# A minibinder interface on a MarR family regulator

The starting design is a helical minibinder of 94 residues that rests against a MarR family transcriptional regulator from Actinomycetes, mainly through its fourth helix and the start of its third. All structures and outcomes here are computed predictions, not laboratory measurements.

Target sequence: MAEAADRDPAPDPDPESHEGPLTIYLVKQLELAIRSFMDEALRPFRLTTFQYTALTVLQHRGRLSSAQLARRSFVRPQTMHEIVRSLEERGLIERAHAPGNRRIMEARLTREGEDLLAACAPTVQKLEDRLLHGMPDKRRSAFRQGLEDGLASLTGRHHG

Starting binder: MSERELDAALEEINTLLAELVRRIFENGRVPEEEARRKIRRLRELLERVDVPEAFKEAVLRLAEVVGRPGFRYRPGDPDGRVISLFRAMFGPLR

Co-folded model of the target and the binder:
């Protein structure tokens, strides 16, 4: 009877739930929740989630043009330009001409930018831990893999 | 503590921090009496607010450095790193 129980008809829909919501909608709601908690947690550090994200991308990638940073952050170029100007004005990043190409300006973290990220890291780690709290290791791996696969599909790297 | 009381405490913390940073970058130091008063108030507020522990630690480090007798800010000074951090948090001086 285990198979019958496994195939038991779904209970009546919860009136407050969307039965079978598209995965896209779930990801959107999760991103909104993460952004809300992140913005609140970063408020004492006077960073928005977008500013924090730009700083972390620079931390991992080193020097990037504003265009490269926008692409890696999935932010429109005009919006990234504004973020870069704000961060530079605050002394969290600095810009210099790319070696061998004076028409390209590349951004990189200052020491203050690295120090601010280090100060934020425990707070952000707490949010990461909260997000994953109810997931056993196997589910955490599958969750990450699913997110990576979906991103690859959307950015032009299709499942083969 | 109510949400309004928490918000007011955070605003006061930010005001005190911005004022300290402004004095340091304009004058190289904070007058001793002003520093003592503002640091005491910051410590009182930090006991009541629900903010990240890393933020509290950074504020307390700033208070330790700024409240040191004879302190004078120098950009390359290791003791000045925490001040540069808070400058970056508040942006350009006014």
């Amino acid at each position: 009877m285990a198979e019958a129980a496994d195939r038991d008809p779904a209970p009546d829909p919860d009136p407050e739930s969307h039965e079978g919501p598209l995965t896209i909608y779930l990801v959107k709601q999760l991103e909104l929740a993460i952004r809300s908690f992140m913005d609140e947690a970063l408020r004492p550090f006077r960073l928005t989630t977008f500013q924090y994200t730009a700083l972390t991308v620079l931390q991992h990638r080193g020097r990037l043009s504003s265009a490269q940073l926008a692409r890696r952050s999935f932010v429109r170029p005009q919006t990234m330009h504004e973020i870069v100007r704000s961060l530079e004005e605050r002394g969290l990043i600095e810009r210099a001409h790319a070696p061998g190409n004076r028409r390209i300006m590349e951004a990189r973290l200052t020491r203050e930018g690295e120090d601010l990220l280090a100060a934020c890291a425990p707070t952000v780690q707490k949010l990461e831990d909260r997000l994953l709290h109810g997931m056993p290791d196997k589910r955490r791996s599958a969750f990450r893999q699913g997110l990576e696969d979906g991103l690859a599909s959307l950015t032009g790297r299709h499942h083969g | 503590m109510s949400e309004r009381e928490l918000d007011a405490a955070l605003e006061e913390i930010n005001t005190l921090l911005a004022e300290l940073v402004r004095r340091i970058f304009e004058n190289g130091r904070v007058p001793e009496e002003e520093a003592r008063r503002k640091i005491r108030r910051l410590r009182e507020l930090l006991e009541r607010v629900d903010v990240p522990e890393a933020f509290k630690e950074a504020v307390l480090r700033l208070a330790e450095v700024v409240g040191r007798p004879g302190f004078r800010y120098r950009p390359g000074d290791p003791d000045g790193r925490v001040i540069s951090l808070f400058r970056a948090m508040f942006g350009p001086l006014r």

Binder Val51, Pro52, Ala54 and Phe55 cover a largely nonpolar patch formed by target Pro44, Phe45, Pro122 and Thr123. Helix 4 runs from target Arg111 and Asp115 across Leu116 to Arg46 and Arg90, while Asp7 in helix 1 pairs with target Arg43. Each step mutates the parent, the best design so far, and its mutations are carried forward only if the variant replaces that parent.

## Helix 4 and the nonpolar patch

The first step, R81E/M89S, alters two helix 4 residues: Arg81, which forms a salt bridge with target Asp115 beside Arg111, and Met89, which lies against target Phe45 and Leu116. The pair is predicted to be severely damaging. The binder can no longer be placed reliably, plausibly because glutamate repels Asp115 and serine leaves nonpolar surface uncovered.

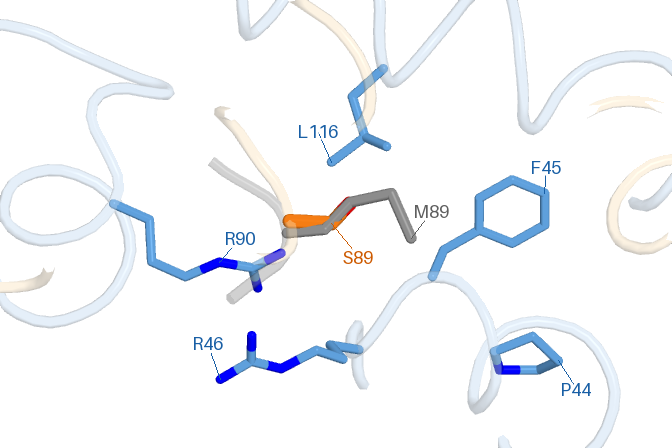
M89S, with the old side chain gray, the new one orange, and target residues including Phe45 and Leu116 blue. Each close-up shows one of several predicted models, with close polar atoms joined by dashes; only those that persist from model to model count as bonds in the text.

F55L/M89I/F90M changes Met89 together with two binder rings, Phe55 over target Pro44 and Phe45, and Phe90 against target Arg46. This variant is predicted to bind worse. Its placement is uncertain; since all three replacements are hydrophobic, shape may matter as well as polarity.

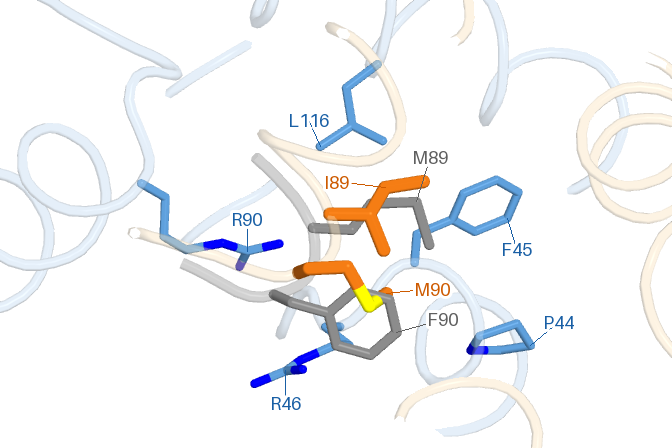
M89I and F90M near target Phe45, Arg46 and Leu116.

R81D/M89F puts an acid in place of the arginine facing target Asp115, and a ring in place of the methionine on target Phe45. It is predicted to impair binding greatly. No dependable complex emerges, and either charge repulsion or crowding could be responsible.

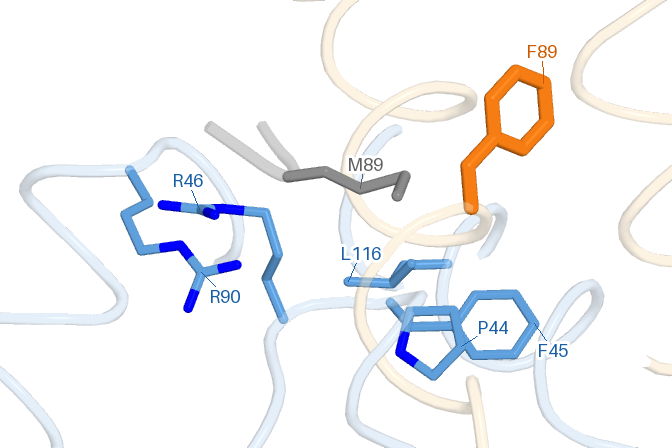
M89F overlaid on the parent's pose, beside target Phe45 and Leu116.

V51M/R81L/P92V replaces Arg81 and two binder loop residues: Val51, which touches target Pro44, and Pro92, which has no lasting contact. Predicted binding is much worse, with no settled orientation. Leucine cannot pair with target Asp115, although the loop mutations may also contribute.

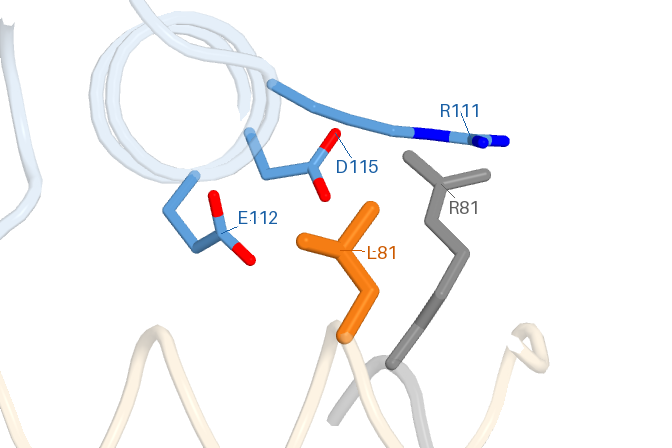
R81L overlaid on the parent's pose, with target Arg111, Glu112 and Asp115.

A54L/A88W enlarges two binder alanines. Ala54 meets target Pro122, while Ala88 sits against target Leu92 and hydrogen-bonds through its backbone to Arg90. The step is predicted to be strongly damaging. The binder's position becomes unclear, perhaps because one or both sites lack room.

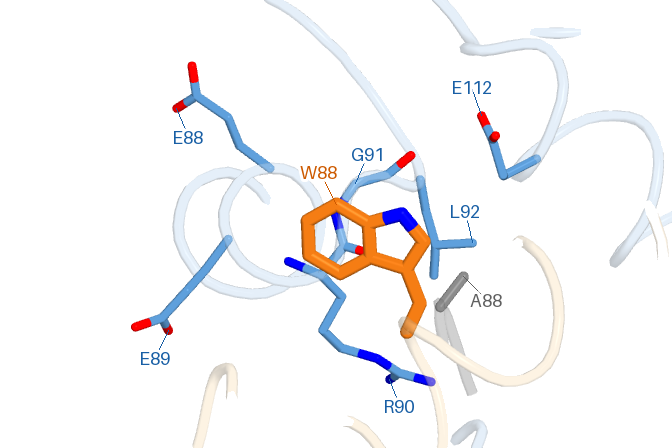
A88W overlaid on the parent's pose, near target Arg90, Leu92 and Glu112.

## Helix 1 and the surroundings of helix 3

N14F/P52F/G91Q affects binder Asn14, which grazes target Arg46; Pro52, which rests on target Pro44, Phe45 and Thr123; and Gly91, which has no stable partner. The variant is predicted to bind far worse. It lacks a credible docking arrangement, possibly because of added bulk or altered loop geometry.

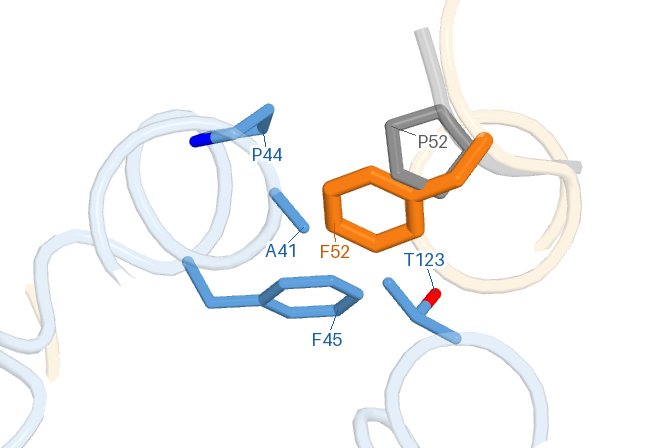
P52F overlaid on the parent's pose, among target Pro44, Phe45 and Thr123.

D7S/L10E/P52A changes the same proline, along with the Asp7 that pairs with target Arg43 and the Leu10 that brushes it. The combination is predicted to be tolerated, with binding about level, and the parent stays. Ser7 and Glu10 make no persistent contacts, and Ala52 keeps only target Thr123. Neither that salt bridge nor the proline ring appears essential here.

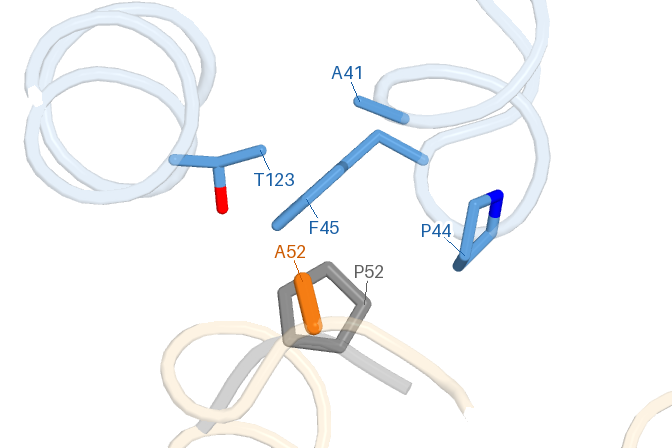
P52A beside target Pro44, Phe45 and Thr123.

D7V/R81K replaces the salt-bridge partners of target Arg43 and Asp115. A large loss of binding is predicted, and the complex is poorly defined. Because losing Asp7 is tolerated in the previous step, lysine may be a poor substitute for arginine's longer reach and forked tip, though valine could also disturb helix 1.

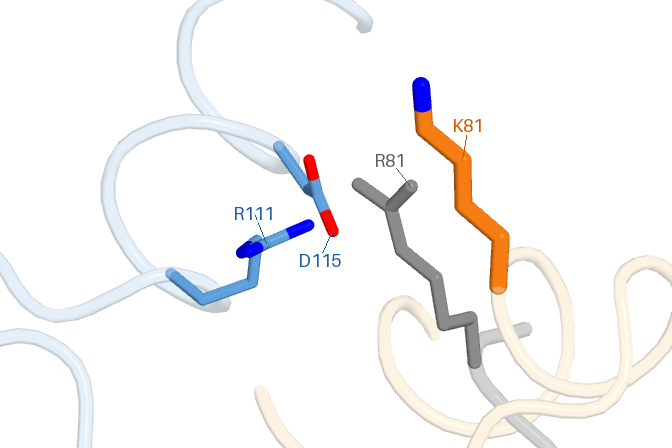
R81K with target Arg111 and Asp115.

L10W/A54L/F55Y enlarges the binder residues next to target Arg43, Pro122 and Phe45, respectively. It is predicted to be highly damaging. No trustworthy pose remains; extra bulk, or a tyrosine hydroxyl on nonpolar surface, might explain this.

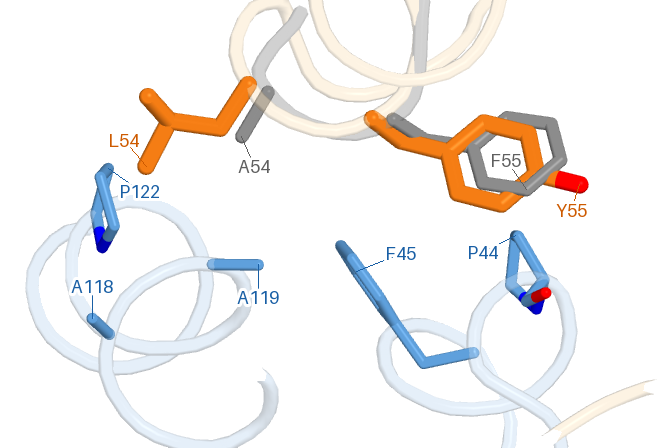
A54L and F55Y overlaid on the parent's pose, near target Pro44, Phe45 and Pro122.

E3R/A58L mutates positions in helices 1 and 3 that have no consistent target contact. The pair is predicted to improve binding greatly, and this variant becomes the parent. Arg3 forms a salt bridge with target Glu40 despite the nearby Arg43, Leu58 lightly touches target Phe45 and Ala119, and binder Pro52 loses contact with Pro44. Better charge matching and a wider nonpolar face are both plausible causes, and the step does not separate them.

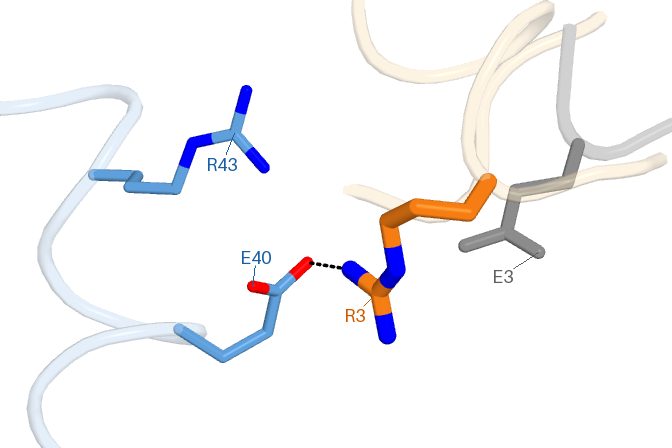
E3R with target Glu40 and Arg43.

## Helix 4 and its charged neighbours

D7Y/F55L/R81W replaces the new parent's partners for target Arg43, the Pro44–Phe45 patch and Asp115. The result is predicted to bind much worse. Tyr7 hydrogen-bonds to target Glu40 and Leu55 still covers the patch, but Trp81 only skims Asp115. Binder Pro52 gains contact with the patch, while Val51 and Ala54 lose their target contacts. The new interactions apparently cannot make up for the lost salt bridges and shifted packing.

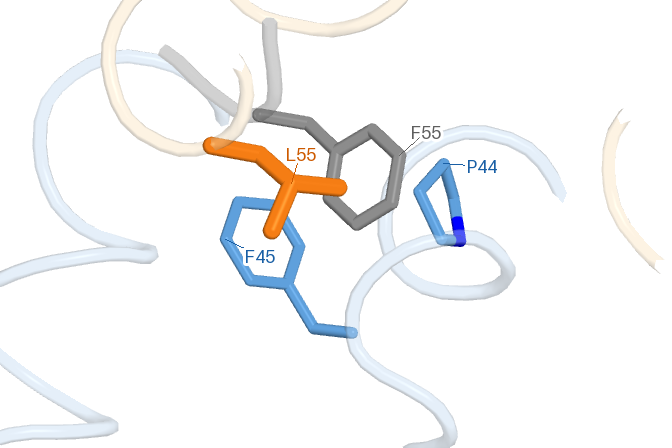
F55L against target Pro44 and Phe45.

In A88F/F90L, the original alanine lies against target Leu92 and Glu112, and the original phenylalanine against Arg46. These mutations are predicted to impair binding sharply. Phe88 meets target Gly91 and Glu112 but gives up Leu92 and the backbone hydrogen bond to Arg90, and binder Ser84 leaves Glu112. Leu90 makes only a backbone hydrogen bond to Arg46. A large residue at position 88 may prevent the helix from seating closely.

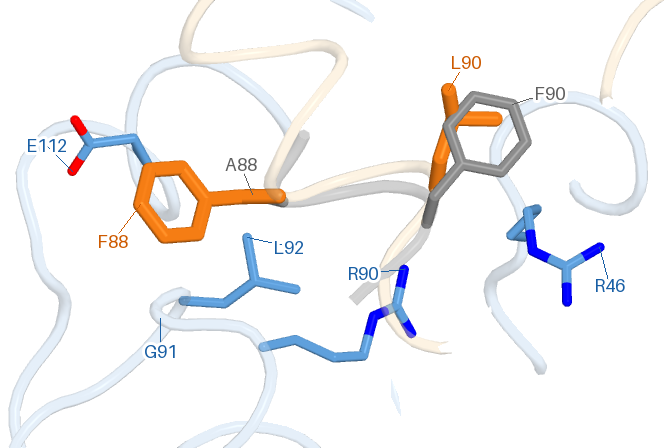
A88F and F90L with target Arg46, Arg90, Gly91 and Glu112.

R81F/A88M/F90Y alters those two sites and the arginine paired with target Asp115. The prediction is strongly damaging, and the binding geometry is unresolved. A missing salt bridge and crowding at position 88 would both fit the earlier steps.

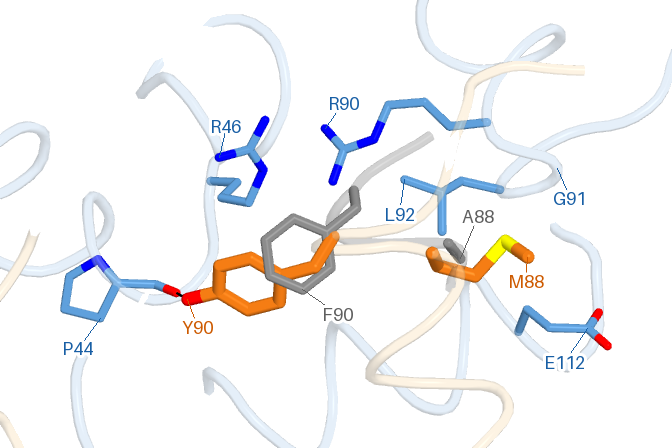
A88M and F90Y near target Arg46, Arg90 and Leu92.

G80A/S84R/M89I lies wholly in helix 4, where Gly80 has no regular partner, Ser84 touches target Glu112, and Met89 covers target Phe45 and Leu116. It is predicted to be advantageous and gives the next parent. Arg84 adds a salt bridge to Glu112. Ile89 keeps the nonpolar contacts and the backbone hydrogen bond to target Arg46, now also resting against that residue, but loses a backbone bond to Arg90. The new charge pair is a likely contributor, and Ala80, still away from the target, may steady the helix. M89I also appears in the second step, so the loss there may owe more to the phenylalanine mutations.

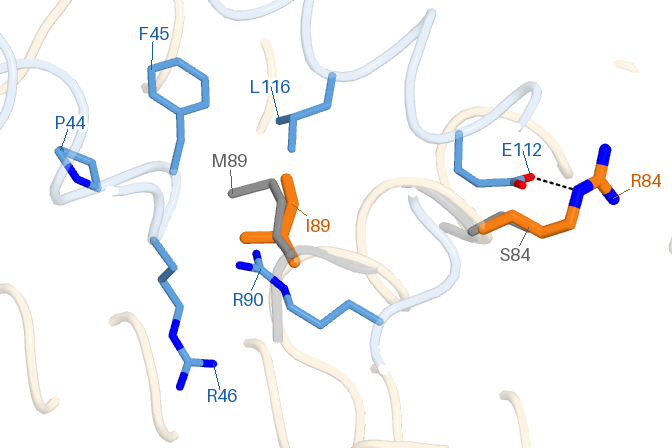
M89I and S84R with target Phe45, Arg46, Glu112 and Leu116.

## The binder's tail and the interface margins

R40A/P92D/L93V changes binder Arg40 in helix 2 and Pro92 in the tail, neither in steady contact, and Leu93, which leans on target Glu89. The variant is predicted to bind worse. None of the new residues holds the target, binder Arg94 loses its backbone hydrogen bond with Glu89, and Leu10 leaves target Arg43 and Pro44. The shorter valine may loosen the tail.

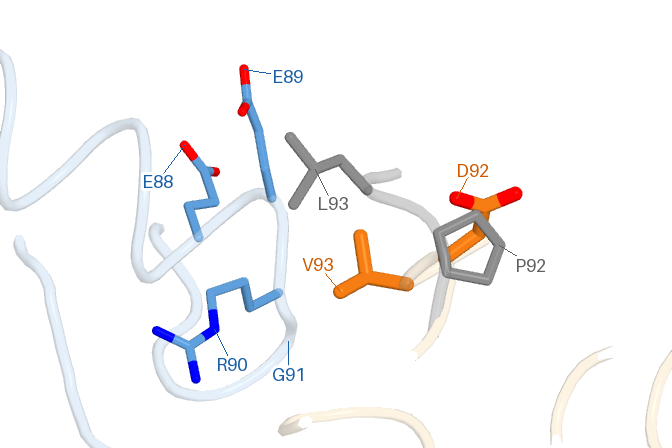
L93V and P92D near target Glu89 and Arg90, with the parent overlaid on the new pose.

N14T/P92D combines the same proline mutation with a change to the asparagine at the edge of target Arg46. It is predicted to be neutral and is not kept. Thr14 still grazes Arg46, Asp92 forms a salt bridge with it and Leu93 rests against it, but the Arg94 backbone bond to target Glu89 disappears. Gains and losses may cancel, and P92D alone seems unlikely to explain the preceding result.

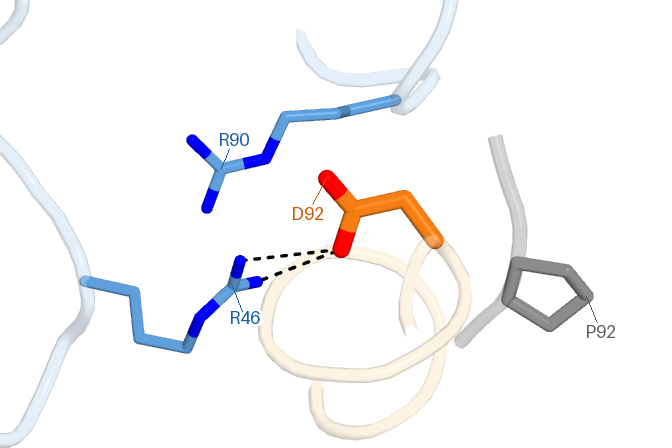
P92D with target Arg46 and Arg90.

A63I/R81M changes a helix 3 alanine without sustained target contact and the arginine bridging to target Asp115. It is predicted to impair binding severely. Met81 still touches Asp115 but offers no charge, and binder Leu10 loses target Arg43. This suggests that contact alone is insufficient at position 81, although Ile63 could also disturb the binder's fold.

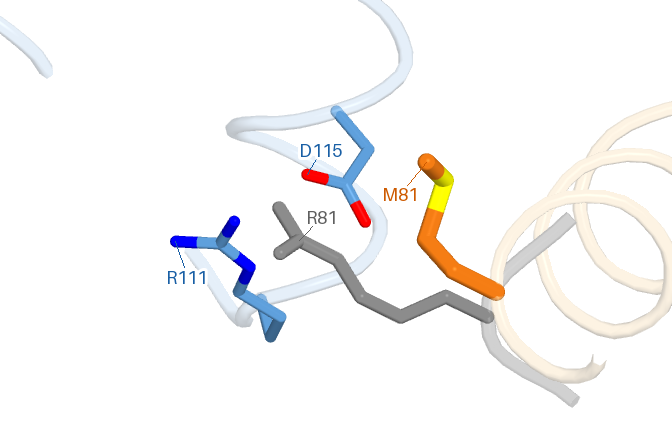
R81M with target Arg111 and Asp115.

## The assembled interface

The best design carries E3R/A58L/G80A/S84R/M89I. Its interface is modelled with confidence, and it is predicted to bind far better than the starting design.

Final binder: MSRRELDAALEEINTLLAELVRRIFENGRVPEEEARRKIRRLRELLERVDVPEAFKELVLRLAEVVGRPGFRYRPGDPDARVIRLFRAIFGPLR

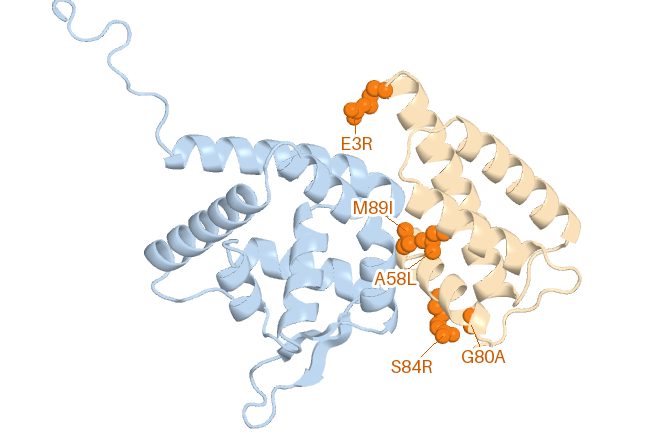
The final complex, with the target pale blue, the binder pale orange, and side chains that differ from the start as orange spheres.

The predictions favor a hydrophobic centre bordered by arginines that meet the target's acids. Binder Phe55, Leu85 and Ile89 cover target Pro44, Phe45 and Leu116, with Leu58 nearby, while Arg3, Arg81 and Arg84 pair with target Glu40, Asp115 and Glu112, respectively. They also favor small side chains at binder positions 54 and 88, phenylalanine at 90, and a tail whose Leu93 and Arg94 hold target Glu89.

The clearest change to avoid is replacing Arg81: every variant that does so, even with lysine, is predicted to bind far worse. Enlarging Ala54 or Ala88, or replacing Phe55 or Phe90, also consistently accompanies predicted losses. Because every step combines mutations, these preferences for individual positions remain inferences.